# Side-chain changes in a nanobody against a bacterial PAS domain-containing protein

Target, a bacterial PAS domain-containing protein: MDFLTITQHELDNCDPDALDFGVIRMDRSGVVVFYNVAETRISGLSKSQVEGRAFFSEIGICMHNFMVGHKFEQPGDLDELVDYVLTLRMDPTPVTLRLLRQGDEKYQYLLIQPI

Starting nanobody, numbered sequentially along the chain: EVQLVESGGGVVQPGGSLRLSCAASGFTFSSYDMSWVRQAPGKGPEWVSSISKKGDIILYADSVKGRFTISRDNSKNTLYLQMNSLRPEDTALYYCARDLGGFYGDLFDYSSQGTLVTVSS

In silico complex, binder last:
């Protein structure tokens, strides 16, 4: 499935560990429900370190800004690409982020594609 | 005023051990993630390890994994780095930093001056 075109329905019904891009599935409050294997390789964090935690206040605090985290706090649908640089372990990593949330669905997504 | 003061550097033979301490004052230490960073002569800074404010999330650079142990004592406002099996390539200025970015970005707003660790054969 393709990073740019995958739908929330497809994400909700697939195994995110089968995808080759990073997937952070969160509930509507921002608590991480699923952290896929591709993302563990990007970040260096394990599933057990991240799942169950509020992503933007405990893990990706620097991403709690107007470009990323605050967009999830706005009402309504969200499907937005953001060019971003992660400074993981003092190693700048250019990525494309996709911010994805549809209507009243129970999950919202942060997708990560290294460039 | 925020202060971070490190100690414990020195000269040691390869295979030896050192323990670095970083004493924090001027802020609520238990509210902040902390990191160790090192800078070898003629090189840029290199991240070594990070620890979450509660101490329950810990990461290491691959170059030190299994040899170094980061820890913190929030009751003493102190960050530690236990360095075992030291190698000449560990020779660097080591400093601690207050980390505002969490684990997806390094945003160090305050750092210590650094303590020199020299591993010589």
């Amino acid at each position: 499935m393709d990073f740019l075109t995958i739908t929330q329905h497809e994400l909700d019904n697939c195994d995110p560990d089968a995808l080759d891009f990073g997937v952070i599935r969160m509930d509507r409050s921002g608590v991480v429900v699923f952290y896929n294997v591709a993302e563990t390789r990007i970040s260096g964090l394990s599933k057990s370190q991240v799942e169950g935690r509020a992503f933007f206040s405990e893990i990706g605090i620097c991403m709690h800004n107007f470009m990323v985290g605050h967009k999830f706090e706005q009402p309504g649908d969200l499907d937005e690409l953001v060019d971003y640089v992660l400074t993981l372990r003092m190693d700048p990593t250019p990525v494309t982020l996709r911010l994805l949330r549809q209507g009243d669905e129970k999950y919202q997504y942060l997708l990560i594609q290294p460039i | 005023e925020v202060q971070l003061v490190e100690s414990g550097g020195g000269v040691v033979q390869p295979g030896g051990s050192l323990r670095l301490s970083c004493a924090a004052s001027g802020f609520t230490f238990s509210s902040y993630d902390m990191s160790w960073v090192r800078q070898a002569p003629g090189k840029g800074p290199e991240w070594v390890s990070s620890i979450s404010k509660k101490g329950d999330i810990i990461l290491y650079a691959d170059s030190v994994k299994g040899r170094f142990t980061i820890s913190r004592d929030n009751s003493k406002n102190t960050l530690y780095l236990q360095m075992n099996s030291l190698r000449p390539e560990d020779t660097a200025l080591y400093y601690c930093a207050r980390d505002l970015g969490g684990f997806y970005g390094d945003l160090f707003d305050y750092s210590s001056q650094g303590t020199l660790v020299t591993v010589s054969s």

All structures and outcomes here are computed predictions rather than measurements, so real binding may differ.

## CDR3 and the CDR2 strand

Once the first trial changes binder Ile57 to Glu and Gly101 to Ser, the predicted interaction weakens sharply. Ile57 originally rests against target Arg53, while Gly101 makes backbone hydrogen bonds with target Ile61 and Cys62. The variant has no reliable pose, and neither change can be blamed alone. The starting sequence remains the working design.

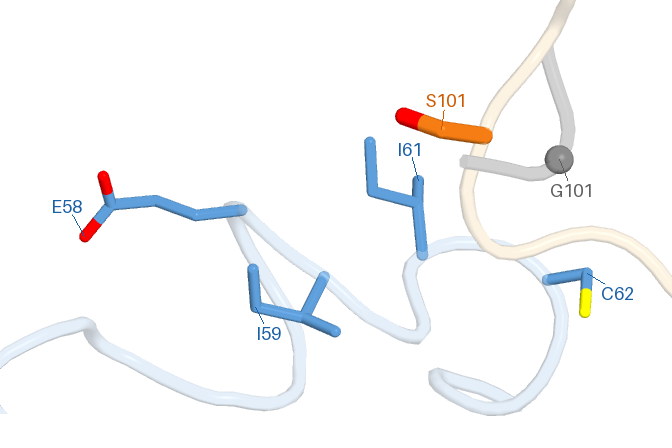
Gly101 to Ser, overlaid on the earlier pose, with the old residue gray, the new one orange and target Glu58, Ile59, Ile61 and Cys62 blue. Throughout, dashed lines are the polar contacts of just the one model drawn; some don't hold up in repeat predictions, and the text doesn't count them.

Changing binder Tyr104 to Leu is predicted to be highly unfavorable for binding. The tyrosine hydrogen-bonds to target Tyr35 and Glu39 in a pocket that includes Phe55, Ile59, Met63 and Leu88. Leucine is hydrophobic too but lacks the ring and hydroxyl, which probably explains why this binder cannot be placed with confidence.

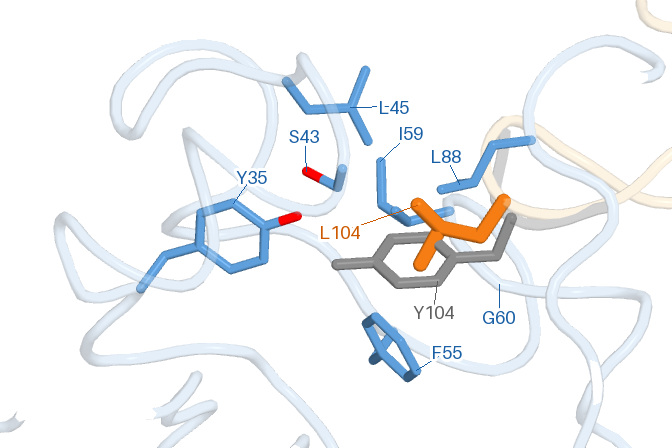
Tyr104 to Leu, among target Tyr35, Phe55, Ile59 and Leu88.

The binder bearing Gly101 to Asp and Gly105 to Ser underperforms the working design in the prediction. Gly101 bonds to the target backbone, and Gly105 only grazes target Cys62 and Thr87. Added side chains might crowd the loop, but there is no dependable pose to confirm that.

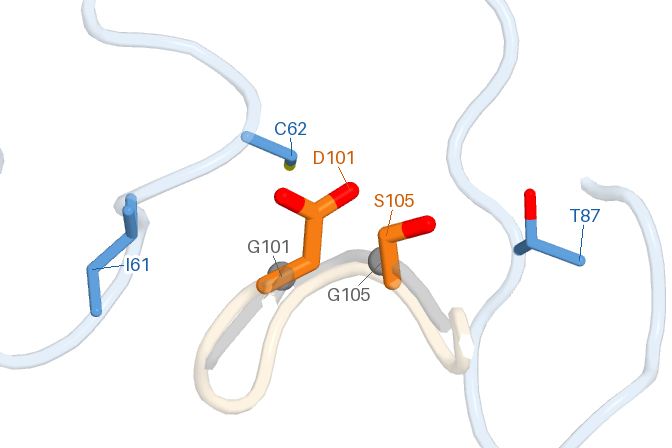
Gly101 to Asp and Gly105 to Ser, with target Ile61, Cys62 and Thr87.

The expected effect on affinity of binder Ile57 to Leu with Tyr104 to Ile is strongly detrimental. No convincing complex emerges. Isoleucine cannot supply the tyrosine's hydrogen bonds to target Tyr35 and Glu39, although reshaping the side chain beside target Arg53 may also contribute.

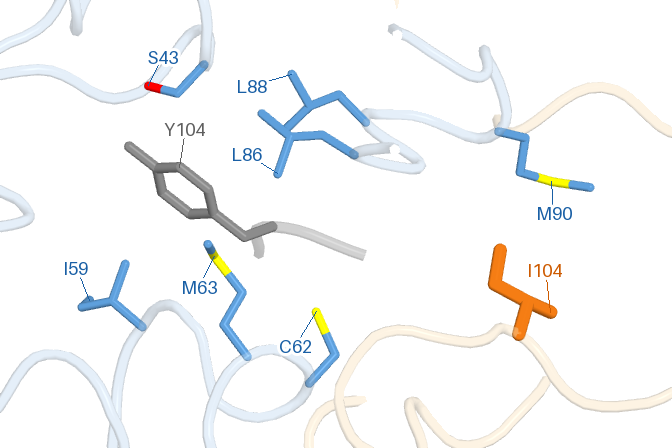
Tyr104 to Ile, overlaid on the earlier pose, with target Ile59, Met63, Leu86 and Leu88.

For the binder in the modelled complex, Leu59 to Thr is roughly affinity-neutral. Leucine packs against target Leu45, whereas threonine just brushes Leu45 and Gln49, and binder Tyr104 loses contact with target Leu86. That packing seems dispensable here, but with nothing gained, the working design keeps Leu59.

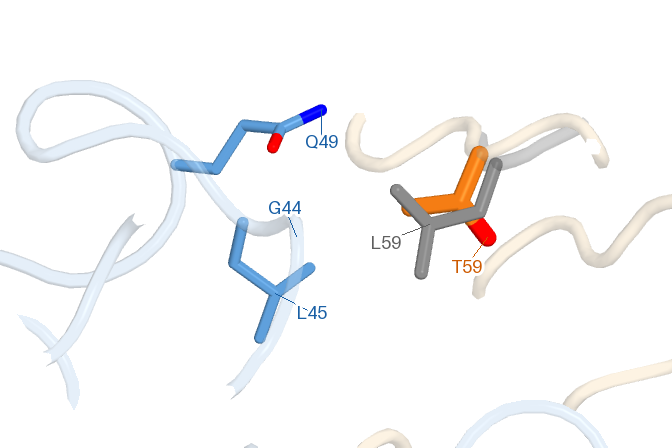
Leu59 to Thr, with target Gly44, Leu45 and Gln49.

Once Leu59 to Arg and Leu100 to Val enter the binder, the predicted interaction becomes far weaker. Leu59 lies against target Leu45, and Leu100 skims target Ile61. A long, charged arginine may suit that hydrophobic neighbor poorly, but the pose is uncertain and the valine could share the blame.

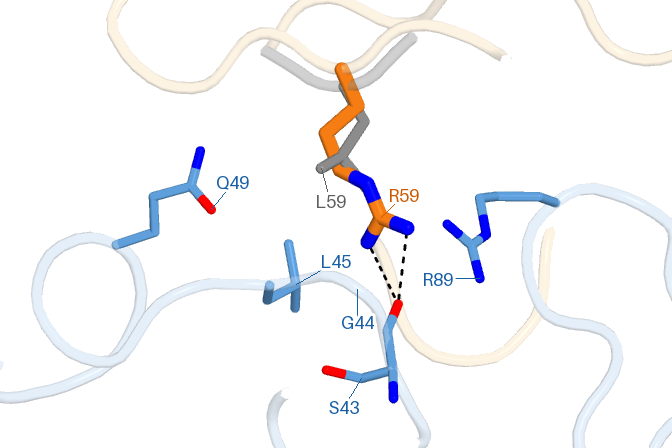
Leu59 to Arg, with target Ser43, Leu45, Gln49 and Arg89.

## Around target Thr87 and Arg53

Binder Ile58 to Thr with Asp106 to Asn is predicted to be favorable for binding, and both join the working design. Position 58 keeps its backbone hydrogen bond to target Gln49. Asn106 still packs against target Met90 and bonds to its backbone, though the aspartate's bonds to target Thr87 drop out. Binder Leu59 also gains contact with target Gly44. These shifts neither clearly explain the gain nor assign it to one change.

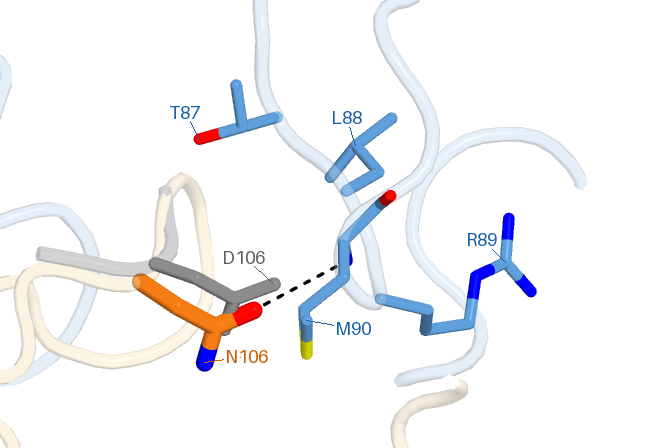
Asp106 to Asn, with target Thr87, Leu88, Arg89 and Met90.

The binder bearing Ser52 to Asn is computed to outperform the working design, and replaces it. Serine has no lasting target contact, while asparagine just reaches target Arg53. So light a touch explains little, though the amide might help organize CDR2.

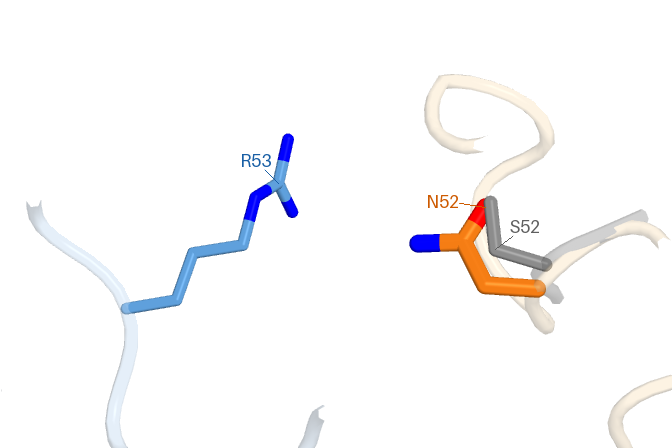
Ser52 to Asn, with target Arg53.

The expected effect on affinity of binder Lys53 to Arg with Gly105 to Ser is beneficial, and both are carried forward. The binder's new Arg53 grazes target Ile61, where lysine made no consistent contact. Ser105 packs against target Cys62 and Thr87 and hydrogen-bonds to the Thr87 backbone. The backbone of binder Asn106 gains a bond to Thr87, while Gly101 loses its bond to target Ile61. Serine plausibly fills space that glycine left open, but its contribution is not isolated.

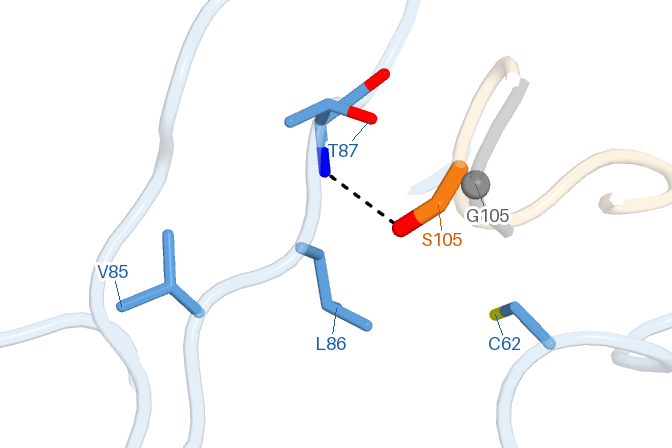
Gly105 to Ser, with target Cys62, Val85, Leu86 and Thr87.

## The target's Glu39 pocket

Once binder Gly101 to Leu and Tyr104 to Trp are introduced, the modelled interaction weakens greatly. Leu101 keeps the backbone bond to target Cys62 and adds packing there. Trp104 makes broad pocket contacts and a backbone bond with target Leu88, but the bonds to target Tyr35 and Glu39 disappear, as does binder Phe103's bond to target Ile59. Extra bulk apparently cannot replace well-placed hydrogen bonds.

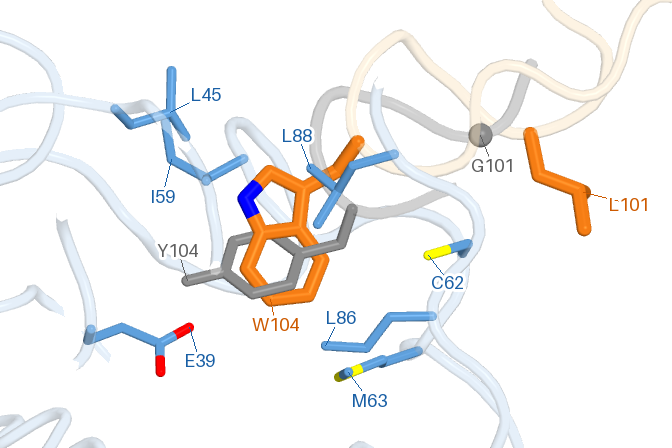
Tyr104 to Trp and Gly101 to Leu, with target Glu39, Ile59, Cys62 and Leu88.

Binder Tyr104 to Met with Asn106 to Ser is predicted to be very unfavorable for binding, and no trustworthy pose results. Methionine has no hydroxyl for target Tyr35 and Glu39, and serine may be too short to reproduce asparagine's contacts around target Thr87 and Met90.

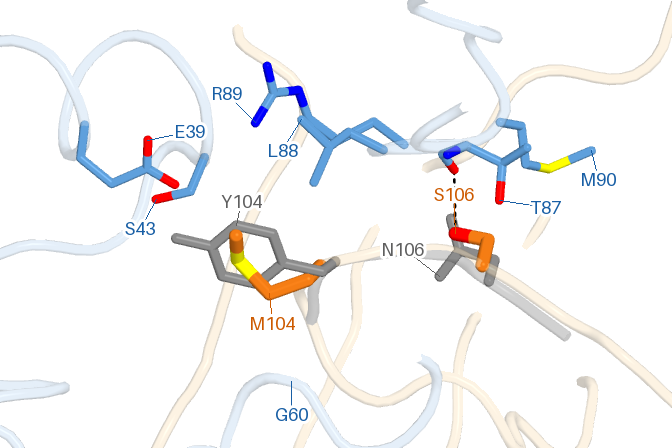
Tyr104 to Met and Asn106 to Ser, with target Glu39, Ser43, Thr87 and Met90.

## CDR2 and the flanks of CDR3

The binder bearing Asn52 to Ser falls far below the working design in predicted binding. This reversal removes the light touch on target Arg53, and binder Asn106 loses a backbone hydrogen bond to target Thr87. The penalty is larger than those contacts suggest, but both trials of this swap favor asparagine, perhaps through an indirect effect on loop position.

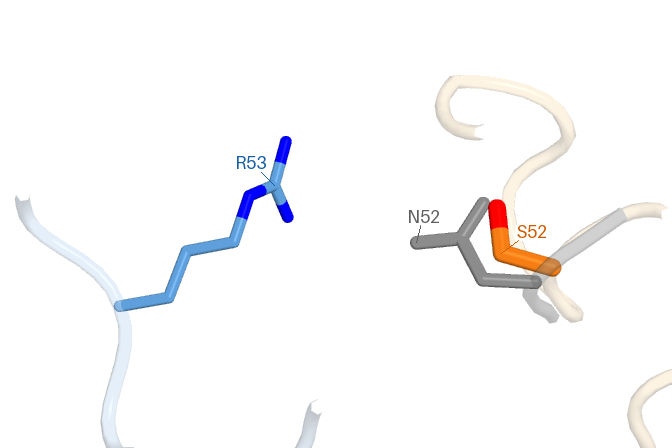
Asn52 to Ser, with target Arg53.

The computed effect on affinity of binder Gly102 to Phe with Ser105 to Leu is severely detrimental. Gly102 skims target Ile59 and Ile61, whereas phenylalanine finds no stable partner. Leu105 still touches target Cys62, but meets Thr87 only through a backbone bond. Despite new contacts nearby, binder Gly101 and Phe103 lose their backbone bonds to target Cys62 and Ile59, suggesting that the larger residues displace the loop.

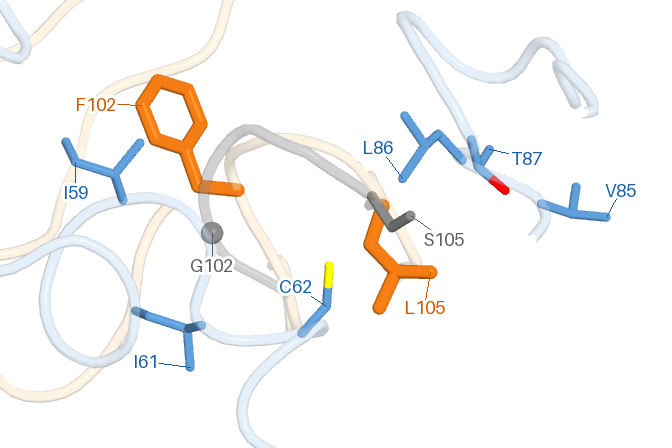
Ser105 to Leu and Gly102 to Phe, with target Ile59, Ile61, Cys62 and Thr87.

For the binder in complex with the target, Ile57 to Thr with Leu59 to Gln is predicted to reduce affinity greatly. Thr57 keeps contact with target Gln49 but loses target Arg53. Gln59 stays against target Leu45 and trades Gly44 packing for a bond to the Ser43 backbone. Binder Ser105 also stops packing against target Thr87 and shifts its hydrogen bond there. The new polar contacts seem a poor exchange for the lost packing.

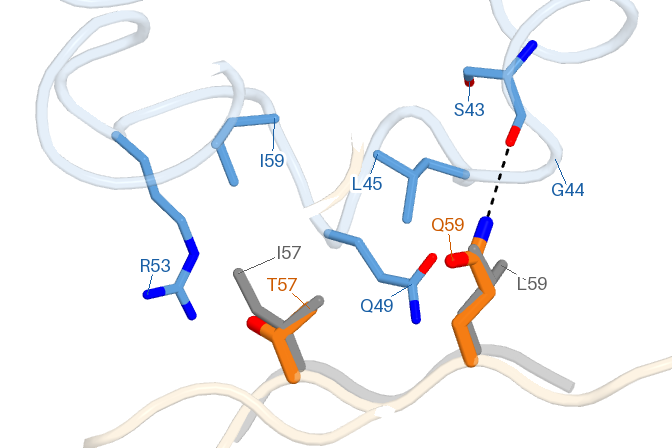
Leu59 to Gln and Ile57 to Thr, with target Ser43, Leu45, Gln49 and Arg53.

Once binder Asn52 to Val and Gly102 to Tyr are introduced, the expected interaction is much weaker. The original residues only brush target Arg53, Ile59 and Ile61, and the variant cannot be placed reliably, so contacts say little. Losing either the asparagine's amide or the glycine's flexibility could be responsible.

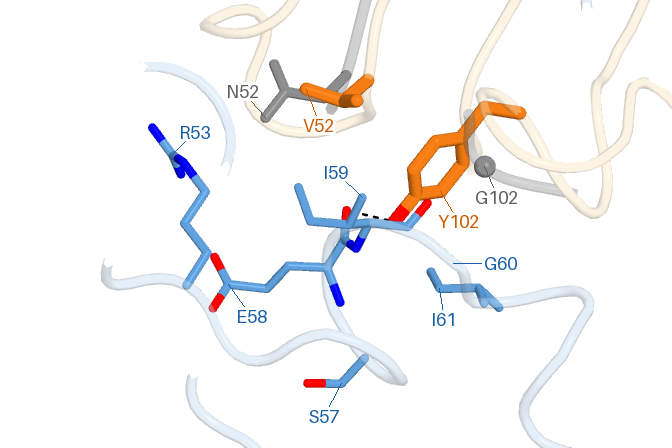
Gly102 to Tyr and Asn52 to Val, with target Arg53, Glu58, Ile59 and Ile61.

Binder Ile57 to Arg with Phe103 to Ile is modelled as highly unfavorable for binding. Ile57 lies against target Gln49 and Arg53, where another positive charge might be repelled. Phe103 covers target Leu45 and bonds to the Ile59 backbone, an arrangement that branched isoleucine could disturb. Without a settled pose, both explanations remain tentative.

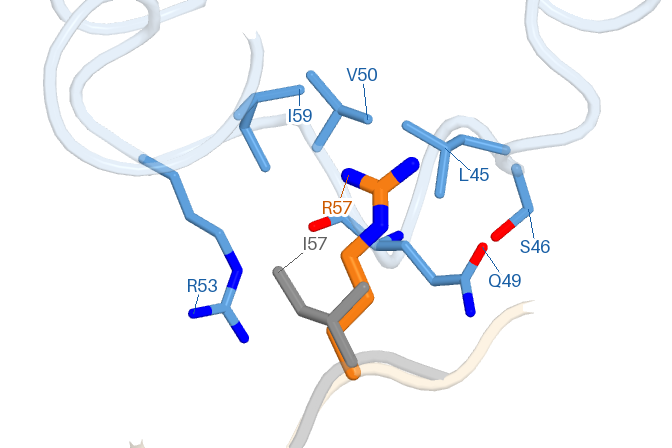
Ile57 to Arg, overlaid on the earlier pose, with target Leu45, Gln49 and Arg53.

## The whole interface

The best design carries Ser52 to Asn, Lys53 to Arg, Ile58 to Thr, Gly105 to Ser and Asp106 to Asn. It is predicted to bind far better than the starting nanobody, with a confidently modelled interface.

Final sequence: EVQLVESGGGVVQPGGSLRLSCAASGFTFSSYDMSWVRQAPGKGPEWVSSINRKGDITLYADSVKGRFTISRDNSKNTLYLQMNSLRPEDTALYYCARDLGGFYSNLFDYSSQGTLVTVSS

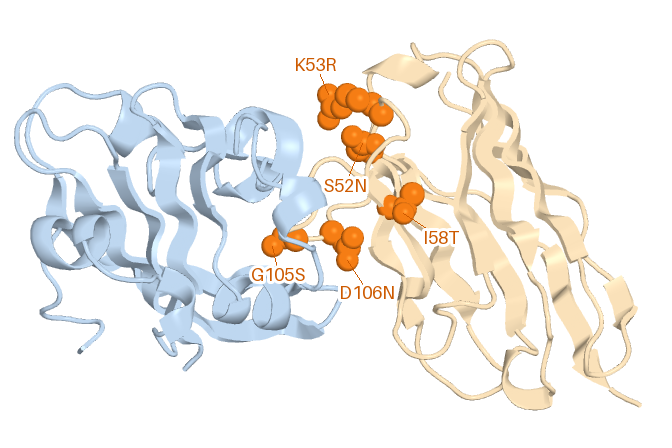
The final complex, with the target pale blue, the binder pale orange and side chains that differ from the start as orange spheres.

The predictions favor tyrosine at binder position 104, with its ring in the target's hydrophobic pocket and its hydroxyl reaching Tyr35 and Glu39. Around it, they favor glycines at 101 and 102, phenylalanine at 103 against target Leu45, and compact polar residues, Ser105 and Asn106, along target Thr87 to Met90. Binder Val37, Pro45, Trp47 and Phe108 also surround target Met90, though no trial tests them.

On the CDR2 side, the preferred binder has Asn52, an Asp56 salt bridge to target Arg53, and hydrophobic Ile57 against that same arginine. Position 58 bonds to target Gln49 through its backbone, and position 59 accepts leucine or, in the starting design, threonine.

The predictions argue against replacing binder Tyr104 or returning Asn52 to serine. Less certainly, because those changes come only in pairs, they also disfavor side chains at 101 and 102, bulk at 105, and charged residues at 57 or 59.